Stepwise mutation of a nanobody against a Pseudonocardia anti-sigma factor antagonist

The starting design is a 114-residue nanobody modelled against a largely helical surface of an anti-sigma factor antagonist from Pseudonocardia, whose sequence here may be one domain of the protein. Nothing was measured in the laboratory: the structures are computed, and each effect is judged by how a prediction model rates the interface.

Target sequence: MHDPDTHSLRQDDPAPLRLDVDDRPDALVLVVGGEIDNTTVDSLREAMDRAVADLGDRHLVLDLAHVEFFGSAGIAVLVEALSGVWATAGAQQPFRIVVDDTRPVLRPIQVSGLESHLRLYSDLADALSGT

Starting nanobody: DVQLQESGGGLVQAGGSLRLSCAASGSISSFAILGWWRQAPGKEREFVARILNGENTYLADSVKGRFTISIDSAENTLALQMNRLKPEDTAVYYCFAILRDFYWGQGTQVTVSS

Predicted structure:
Amino acid sequence: MHDPDTHSLRQDDPAPLRLDVDDRPDALVLVVGGEIDNTTVDSLREAMDRAVADLGDRHLVLDLAHVEFFGSAGIAVLVEALSGVWATAGAQQPFRIVVDDTRPVLRPIQVSGLESHLRLYSDLADALSGT
Amino acid sequence: DVQLQESGGGLVQAGGSLRLSCAASGSISSFAILGWWRQAPGKEREFVARILNGENTYLADSVKGRFTISIDSAENTLALQMNRLKPEDTAVYYCFAILRDFYWGQGTQVTVSS
């Protein structure tokens, strides 16, 4: 819970990183908004750890469509994913990723050479269906 | 204000080797992500390699097994060792770093003669 008095000390009150879990029968969707940087990325890692622990046989979807900043810390999380940190049942990349190409997420993925190794989708509906 | 400078490019015969270096205006190990892209004449830029936190490396399929990316702590540089060079490796090679923003060097020419 965020203290209202703390909000008044900063004029830009929204939390810098927003994490929501959308718990569905055949998917667990981790919805991410705001900024992924060195000050927020540990919260994202913790959410990923919890999601994998609760996942079962479902698909894991990382929804980055509402992310407003995605720097080297975000890329580090995706590299950790590809290196098997969150591997399940032999799958080395256990999740699908939603990126909106009008947001600042795709460019860092491309520059760091990750695009061809990630399961990227343009919206949540496509990620959920696997198409 | 980050500045990156490549060195080590040049002319080499096919089958030869070159080592590229990239120096930063500060400590090279302060960057979480460092790497190399290249652009051959008339072609789009192509990813070559990146290193994460000085340890986790990834190389493009076209160079895997021939190129090695590393941090040279003694020289405070990012290095790209290029072995068994082919004419198709001819390109301008650009060092990059990712922190909050993207940083690029000015490039160094590598020319592989057949």
């Amino acid at each position: 819970m965020h203290d209202p008095d703390t909000h008044s000390l900063r004029q830009d009150d929204p939390a810098p990183l927003r994490l929501d879990v959308d718990d569905r029968p055949d998917a667990l969707v981790l919805v991410v908004g705001g900024e992924i940087d060195n000050t927020t990325v540990d919260s994202l890692r913790e959410a990923m750890d919890r999601a994998v622990a609760d996942l079962g046989d479902r698909h894991l979807v990382l929804d980055l469509a509402h992310v407003e900043f995605f720097g080297s810390a975000g890329i580090a999380v995706l590299v950790e994913a590809l290196s098997g940190v969150w591997a399940t049942a032999g799958a080395q990349q256990p999740f699908r990723i939603v990126v909106d190409d009008t947001r600042p997420v795709l460019r860092p993925i491309q520059v760091s050479g990750l695009e061809s190794h990630l399961r990227l989708y343009s919206d949540l509906a496509d990620a959920l269906s696997g198409t | 204000d980050v500045q990156l400078q490549e060195s080590g490019g040049g002319l080499v015969q096919a089958g030869g080797s070159l080592r590229l270096s990239c120096a930063a205006s500060g400590s090279i190990s302060s960057f979480a992500i460092l790497g190399w892209w290249r652009q051959a004449p008339g072609k789009e830029r192509e990813f070559v390699a990146r290193i994460l936190n000085g340890e986790n490396t990834y190389l493009a399929d076209s160079v895997k097994g021939r190129f090695t990316i590393s941090i040279d702590s003694a020289e405070n540089t990012l290095a790209l060792q290029m072995n068994r060079l082919k004419p198709e490796d001819t390109a301008v090679y650009y060092c990059f770093a990712i922190l909050r923003d993207f940083y690029w060097g000015q490039g160094t020419q590598v020319t592989v003669s057949s």

Residues are numbered sequentially along each chain, not by an antibody scheme. The nanobody binds in the model through both its framework and its three complementarity-determining loops (CDRs). Its Trp37, Phe96, Ile98, Phe102 and Trp104 surround target Val111, and Trp37 also hydrogen-bonds to that residue's backbone. Nearby, its Phe47 lies against target Ser112 and Gly113, and its Arg50 against Ser112. Binder Ile33 and Leu52 rest on the target helix bearing Ser72, Ile75, Ala76 and Val79. Binder Tyr58 hydrogen-bonds to target His117, and binder Arg100 forms a salt bridge with target Asp37.

Each step mutates the incumbent, meaning the best design so far, and is compared with it. Mutations are always in the nanobody.

Step 1, Leu52Phe, scores far below the starting design. In CDR2, Leu52 fits against target Ala76 and Val79, whereas the variant has no reliable pose from which to read contacts. A rigid aromatic ring may be too bulky for this close approach to the helix. Leucine stays.

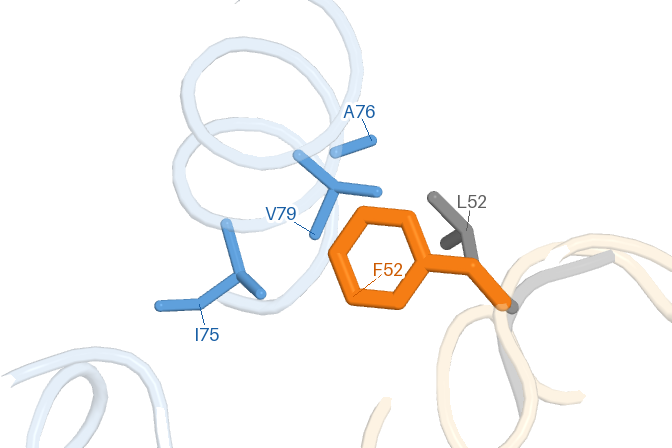
Leu52Phe is laid onto the earlier pose beside target Ile75, Ala76 and Val79, with the old side chain gray, the new one orange and target residues blue. Here and below, any dashes link polar atoms that lie close in one sampled model; the text follows the consensus of the predictions, so the two can differ.

Step 2, Ile33Thr/Leu99Gln, is a better predicted binder. Ile33 in CDR1 only packed against target Ser72 and Ile75. Threonine keeps a branched shape and the Ile75 contact, and now hydrogen-bonds to Ser72, a polar partner suited to its hydroxyl. In CDR3, the backbone hydrogen bond from Leu99 to Ser72 disappears, and Gln99 only grazes target Phe69 and Gly71. Neighbouring Ile98, however, gains a backbone hydrogen bond to Ser72 and packing against Ile75. Better pairing around Ser72 plausibly explains the gain, though the two mutations cannot be credited separately. Both enter the incumbent.

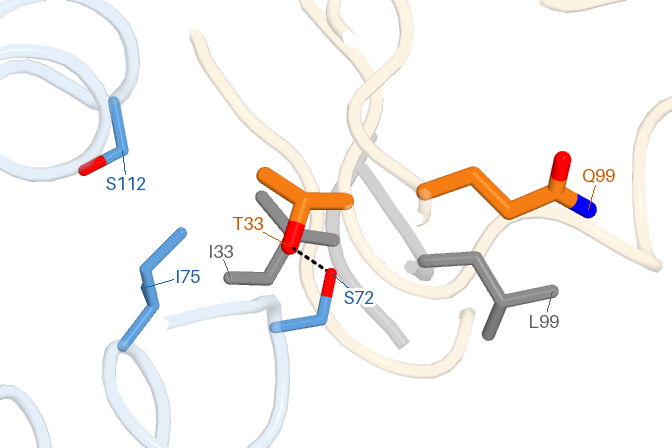
Ile33Thr/Leu99Gln is shown with target Ser72, Ile75 and Ser112.

In step 3, Leu52Ala/Phe102Leu brings a large predicted loss. Alanine gives up most of the side chain that reached target Ala76 and Val79, while leucine replaces a CDR3 ring that lay against target Arg107, Pro108 and Val111. The model cannot place this variant with confidence. Either mutation could be responsible, but together with step 1 the result suggests that position 52 needs a medium-sized side chain. Neither is kept.

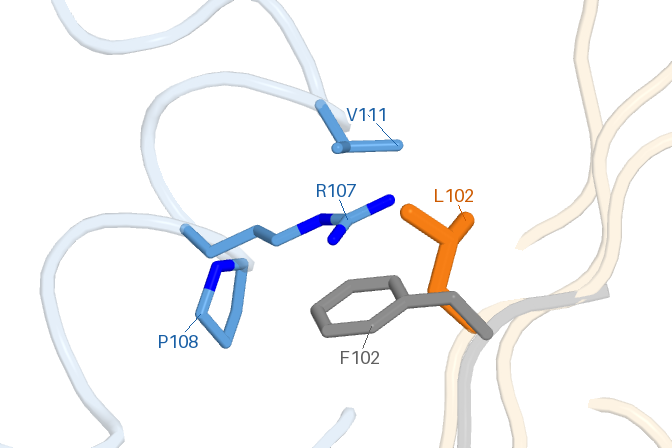
Phe102Leu is overlaid on the earlier pose near target Arg107, Pro108 and Val111.

Step 4, Ile98Glu/Phe102Leu, is expected to reduce affinity sharply. Ile98 packed against target Ile75 and Val111 and bonded to Ser72 through its backbone, but Glu98 merely brushes Pro108. Leu102 still reaches Arg107 and Val111, though not Pro108. Two hydrogen bonds of the incumbent are also lost, from binder Thr33 to target Ser72 and from binder Arg50 to the backbone of target Ser112. A carboxylate is costly to bury among nonpolar side chains, so Glu98 is the likelier cause, although it is not tested alone. The incumbent stands.

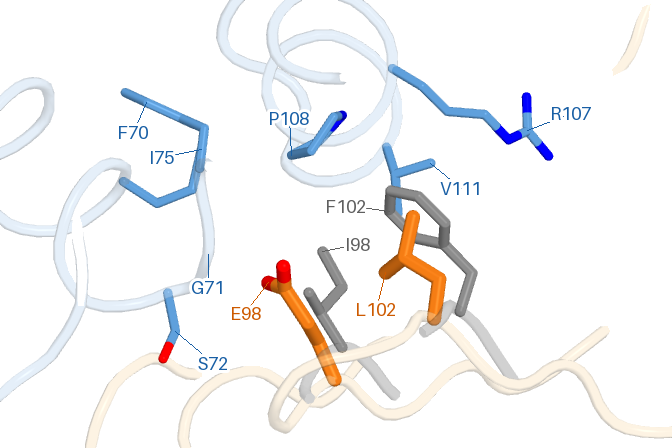
Ile98Glu/Phe102Leu appears with target Phe70, Gly71, Ser72, Ile75, Pro108, Arg107 and Val111.

With Arg100Lys, step 5 falls far below the incumbent. At this stage Arg100 in CDR3 forms its salt bridge with target Glu35 and lies against Phe69. Lysine preserves the charge, yet no dependable pose is found. Arginine's longer reach and flat guanidinium group may suit this spot better than a simple amine, so arginine is retained.

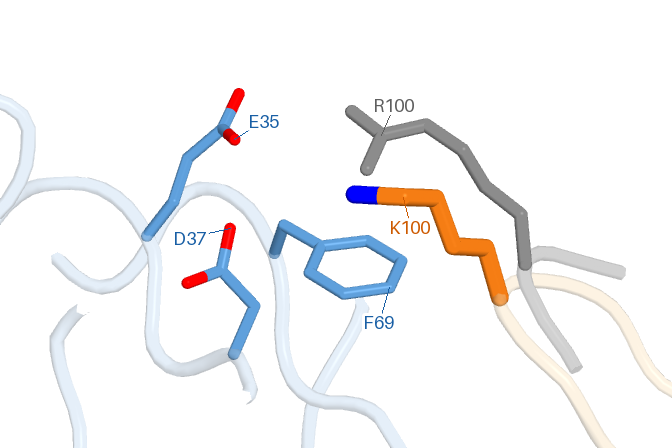
Arg100Lys is superimposed on the earlier pose with target Glu35, Asp37 and Phe69.

Step 6, Ala32Asn/Phe96Leu, gives a much poorer predicted binder. Ala32 in CDR1 only skims target Ser72, while Phe96 in CDR3 forms part of the wall around target Val111. The variant's placement is uncertain. Leucine may leave Val111 less well covered, or asparagine may disturb the loop beside binder Thr33. Both are discarded.

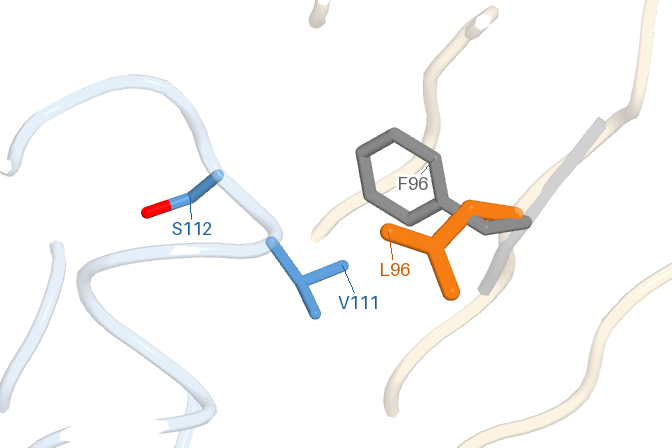
Phe96Leu is laid onto the earlier pose next to target Val111 and Ser112.

For step 7, Arg100Phe, the predicted loss is large. Phenylalanine could in principle pack against target Phe69, but it cannot replace arginine's salt bridge to Glu35, and the model settles on no clear pose. With step 5, this suggests that neither positive charge nor a flat group alone stands in for arginine, which remains.

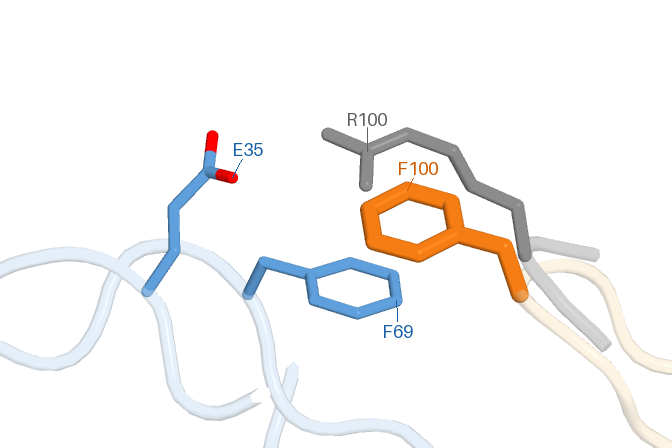
Arg100Phe is overlaid on the earlier pose beside target Glu35 and Phe69.

Step 8, Gly54Glu, is expected to enhance affinity. Neither glycine nor glutamate at this CDR2 position makes a steady contact with the target, so the contacts do not explain the gain. Replacing glycine may restrict the loop that carries Leu52, but that is conjecture. Glu54 is carried forward.

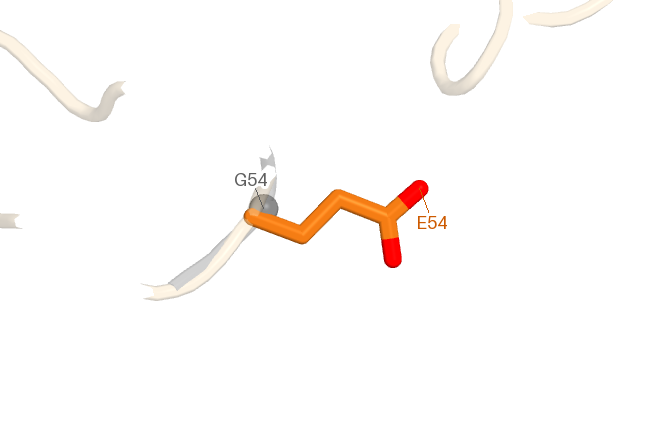
Gly54Glu is shown with no target residue close enough to be drawn.

Step 9, Thr33Ile/Tyr58Ser, scores far below the new incumbent. The restored Ile33 packs against target Ser72 and Ile75 as it did at the start, but the hydrogen bonds that Thr33 made to Ser72 are gone. In CDR2, Tyr58 both packed against and hydrogen-bonded to target His117, whereas the short Ser58 has no lasting contact. The loss fits a preference for threonine opposite Ser72, although this pair alone cannot apportion it. The variant is dropped.

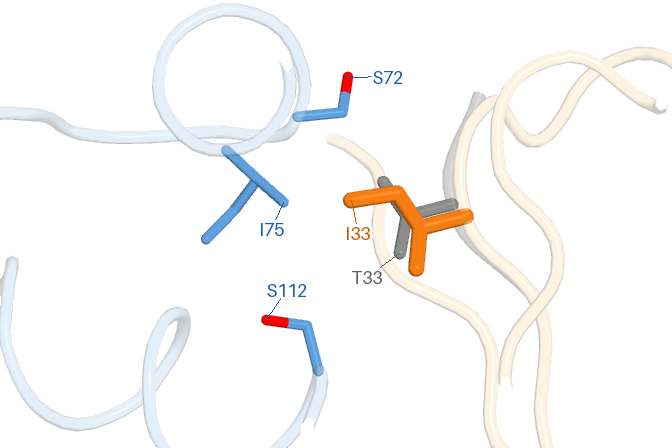
Thr33Ile is drawn with target Ser72, Ile75 and Ser112.

In step 10, Ile98Leu is predicted to weaken binding greatly. Leucine keeps the backbone hydrogen bond to target Ser72, but it now packs against that serine and no longer against Val111. The two side chains are isomers of similar hydrophobicity, so shape is the likely difference: branching at the beta carbon appears to help isoleucine meet Val111. Ile98 stays.

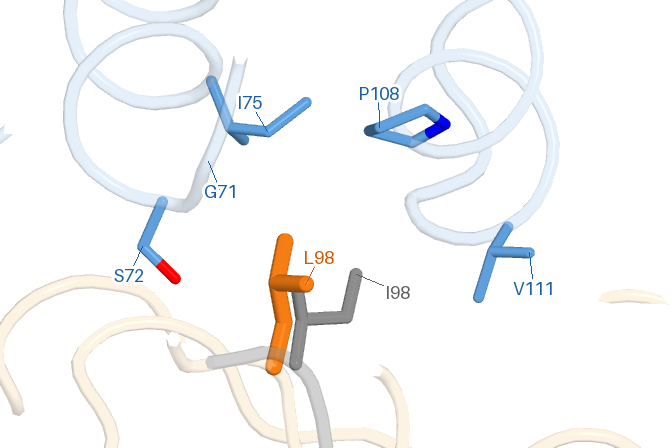
Ile98Leu is shown among target Gly71, Ser72, Ile75, Pro108 and Val111.

Step 11, Thr33Ser/Asn56Gly, produces a large predicted loss. Serine retains a hydroxyl that could bond to target Ser72 but lacks threonine's methyl group, and glycine removes a CDR2 side chain that only grazed target Val79. No trustworthy pose results. The methyl may help orient the hydroxyl, or glycine may loosen the loop, and the two possibilities cannot be separated. Neither mutation is adopted.

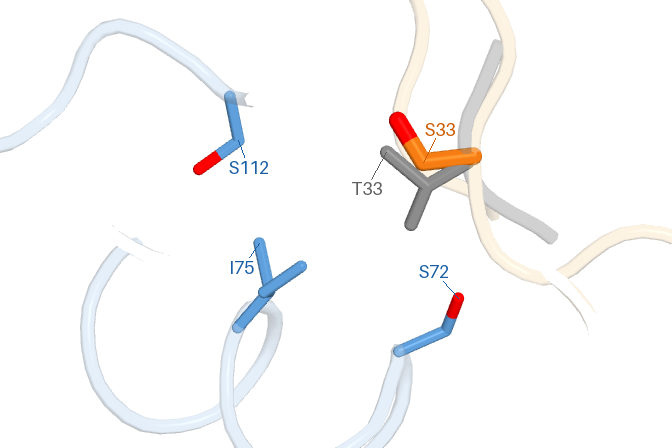
Thr33Ser is superimposed on the earlier pose near target Ser72, Ile75 and Ser112.

Thr33Ile/Tyr58Arg, in step 12, is a far poorer predicted binder. Isoleucine again removes the hydroxyl facing target Ser72, and arginine puts a flexible, charged chain where a ring lay against target His117. The binding mode is left unresolved. Sharing Thr33Ile with step 9, this result adds to the suspicion that threonine matters, and the incumbent is unchanged.

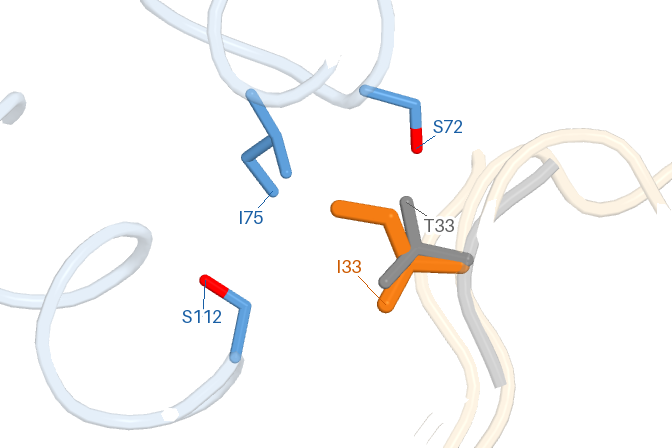
Thr33Ile is laid onto the earlier pose beside target Ser72, Ile75 and Ser112.

Step 13, Phe96Met/Ile98Phe, also scores far below the incumbent. Both original side chains touch target Val111, and the variant cannot be positioned with any certainty. The replacements are hydrophobic, but one trades a ring for a flexible chain and the other a compact branch for a ring. As in step 10, fit around Val111 seems to count for more than hydrophobicity. Both are rejected.

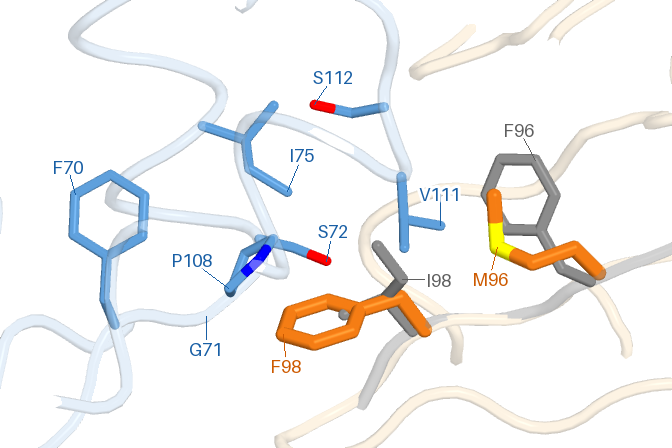
Phe96Met/Ile98Phe is overlaid on the earlier pose with target Phe70, Gly71, Ser72, Ile75, Pro108, Val111 and Ser112.

In step 14, Arg100Lys/Phe102Tyr is expected to reduce affinity. Lys100 still lies against target Phe69 but makes no salt bridge to Glu35. Tyr102 keeps Arg107 and Pro108 of the target while losing Val111. Either missing contact could contribute. The drop is smaller than for Arg100Lys in step 5, but the background also differs by Glu54, so tyrosine cannot be said to compensate. The incumbent holds.

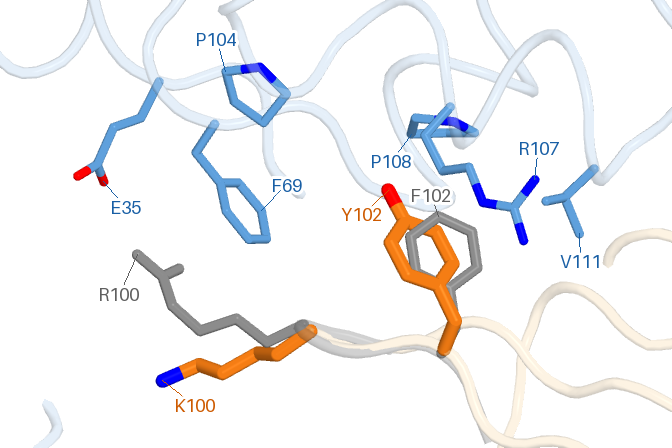
Arg100Lys/Phe102Tyr appears with target Glu35, Phe69, Pro104, Arg107, Pro108 and Val111.

Step 15, Tyr58Ser/Phe102Asp, yields a predicted gain. Ser58 again gives up the contacts with target His117. Asp102 loses the ring's packing against target Pro108, but it still touches Arg107 and Val111 and adds a salt bridge to Arg107. That charge pairing is the most plausible source of the gain, though no variant isolates it. The His117 contact is evidently dispensable here, which points further to Thr33Ile as the cause of the loss in step 9. Both mutations join the incumbent.

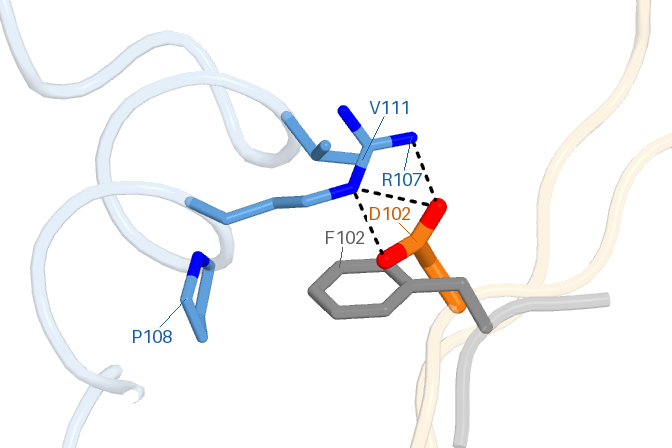
Phe102Asp is shown with target Arg107, Pro108 and Val111.

Step 16, Arg50Lys, carries a large predicted loss. Arg50 in CDR2 packs against target Ser112 and hydrogen-bonds to its backbone, whereas the lysine variant has no convincing pose. Since the charge is unchanged, the reach and hydrogen-bonding geometry of the guanidinium group are probably what matter. Arginine is kept.

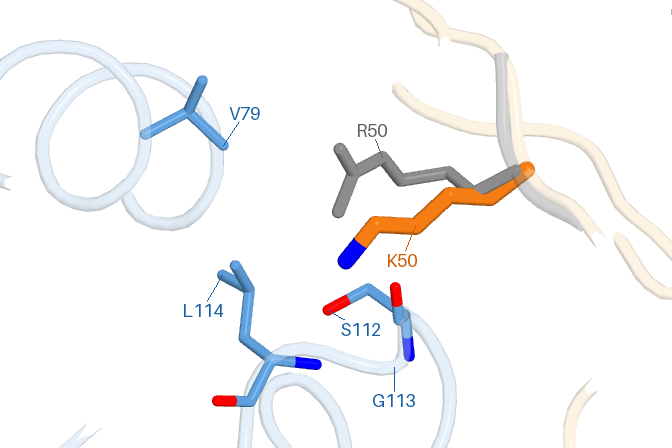
Arg50Lys is superimposed on the earlier pose near target Val79, Ser112, Gly113 and Leu114.

With Thr33Tyr/Ile98Tyr, step 17 scores far below the incumbent. Thr33 and the Ile98 backbone both hydrogen-bond to target Ser72, and Ile98 also packs against Ile75 and Val111. The model gives the variant no assured placement. Two large rings probably crowd a region that accommodates compact, branched side chains, and neither is retained.

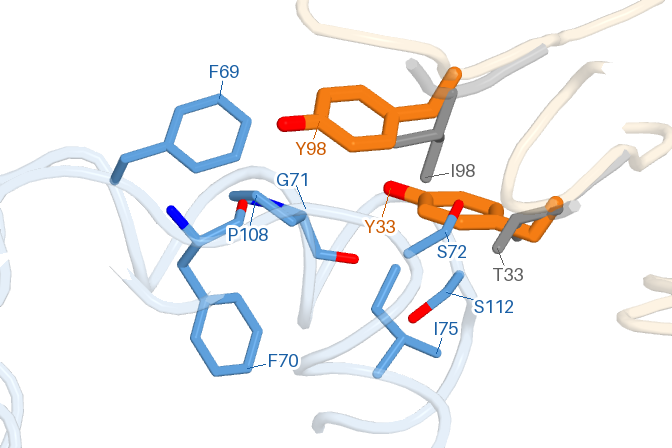
Thr33Tyr/Ile98Tyr is laid onto the earlier pose with target Phe69, Phe70, Gly71, Ser72, Ile75, Pro108 and Ser112.

The best design overall is that of step 15, which carries Ile33Thr/Gly54Glu/Tyr58Ser/Leu99Gln/Phe102Asp. It scores far above the starting design, and its interface is predicted with confidence.

Final nanobody: DVQLQESGGGLVQAGGSLRLSCAASGSISSFATLGWWRQAPGKEREFVARILNEENTSLADSVKGRFTISIDSAENTLALQMNRLKPEDTAVYYCFAIQRDDYWGQGTQVTVSS

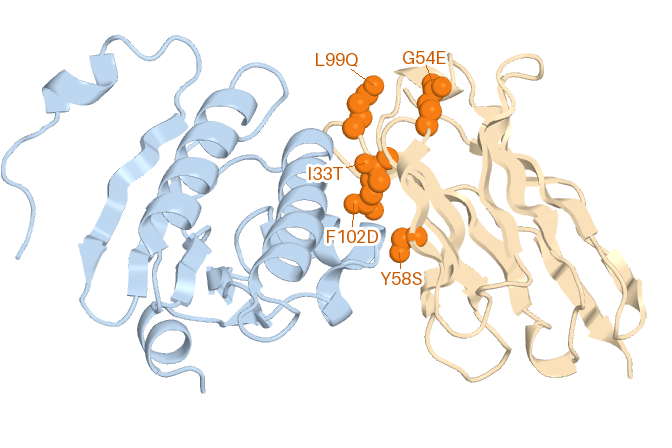
The whole final complex is shown with the target pale blue, the binder pale orange and the side chains that differ from the start as orange spheres.

The predictions favor a binder that encloses target Val111 with closely fitted nonpolar side chains: Trp37, Phe96, Ile98 and Trp104, with Trp37 also bonding to the target backbone. Beside this core, they favor Arg50 at target Ser112 and the medium-sized Leu52 against target Ala76 and Val79. Binder Phe47 covers target Ser112 and Gly113 but, like the two tryptophans, was never varied. Target Ser72 appears best served by hydrogen bonds from binder Thr33 and the Ile98 backbone, and target Arg107 by an acidic partner, Asp102. Arginine is preferred at binder position 100, although in the final model it only packs against target Phe69 and the salt bridge is absent. Glu54 helps without touching the target, and a contact with target His117 is not required.

The predictions disfavor lysine in place of either interface arginine, an aromatic ring at binder positions 52 or 100, and even leucine at 98. Less certainly, because the mutations came in pairs, they argue against a charge or a ring at 98, a smaller residue at 52, and replacing Thr33 or Phe96.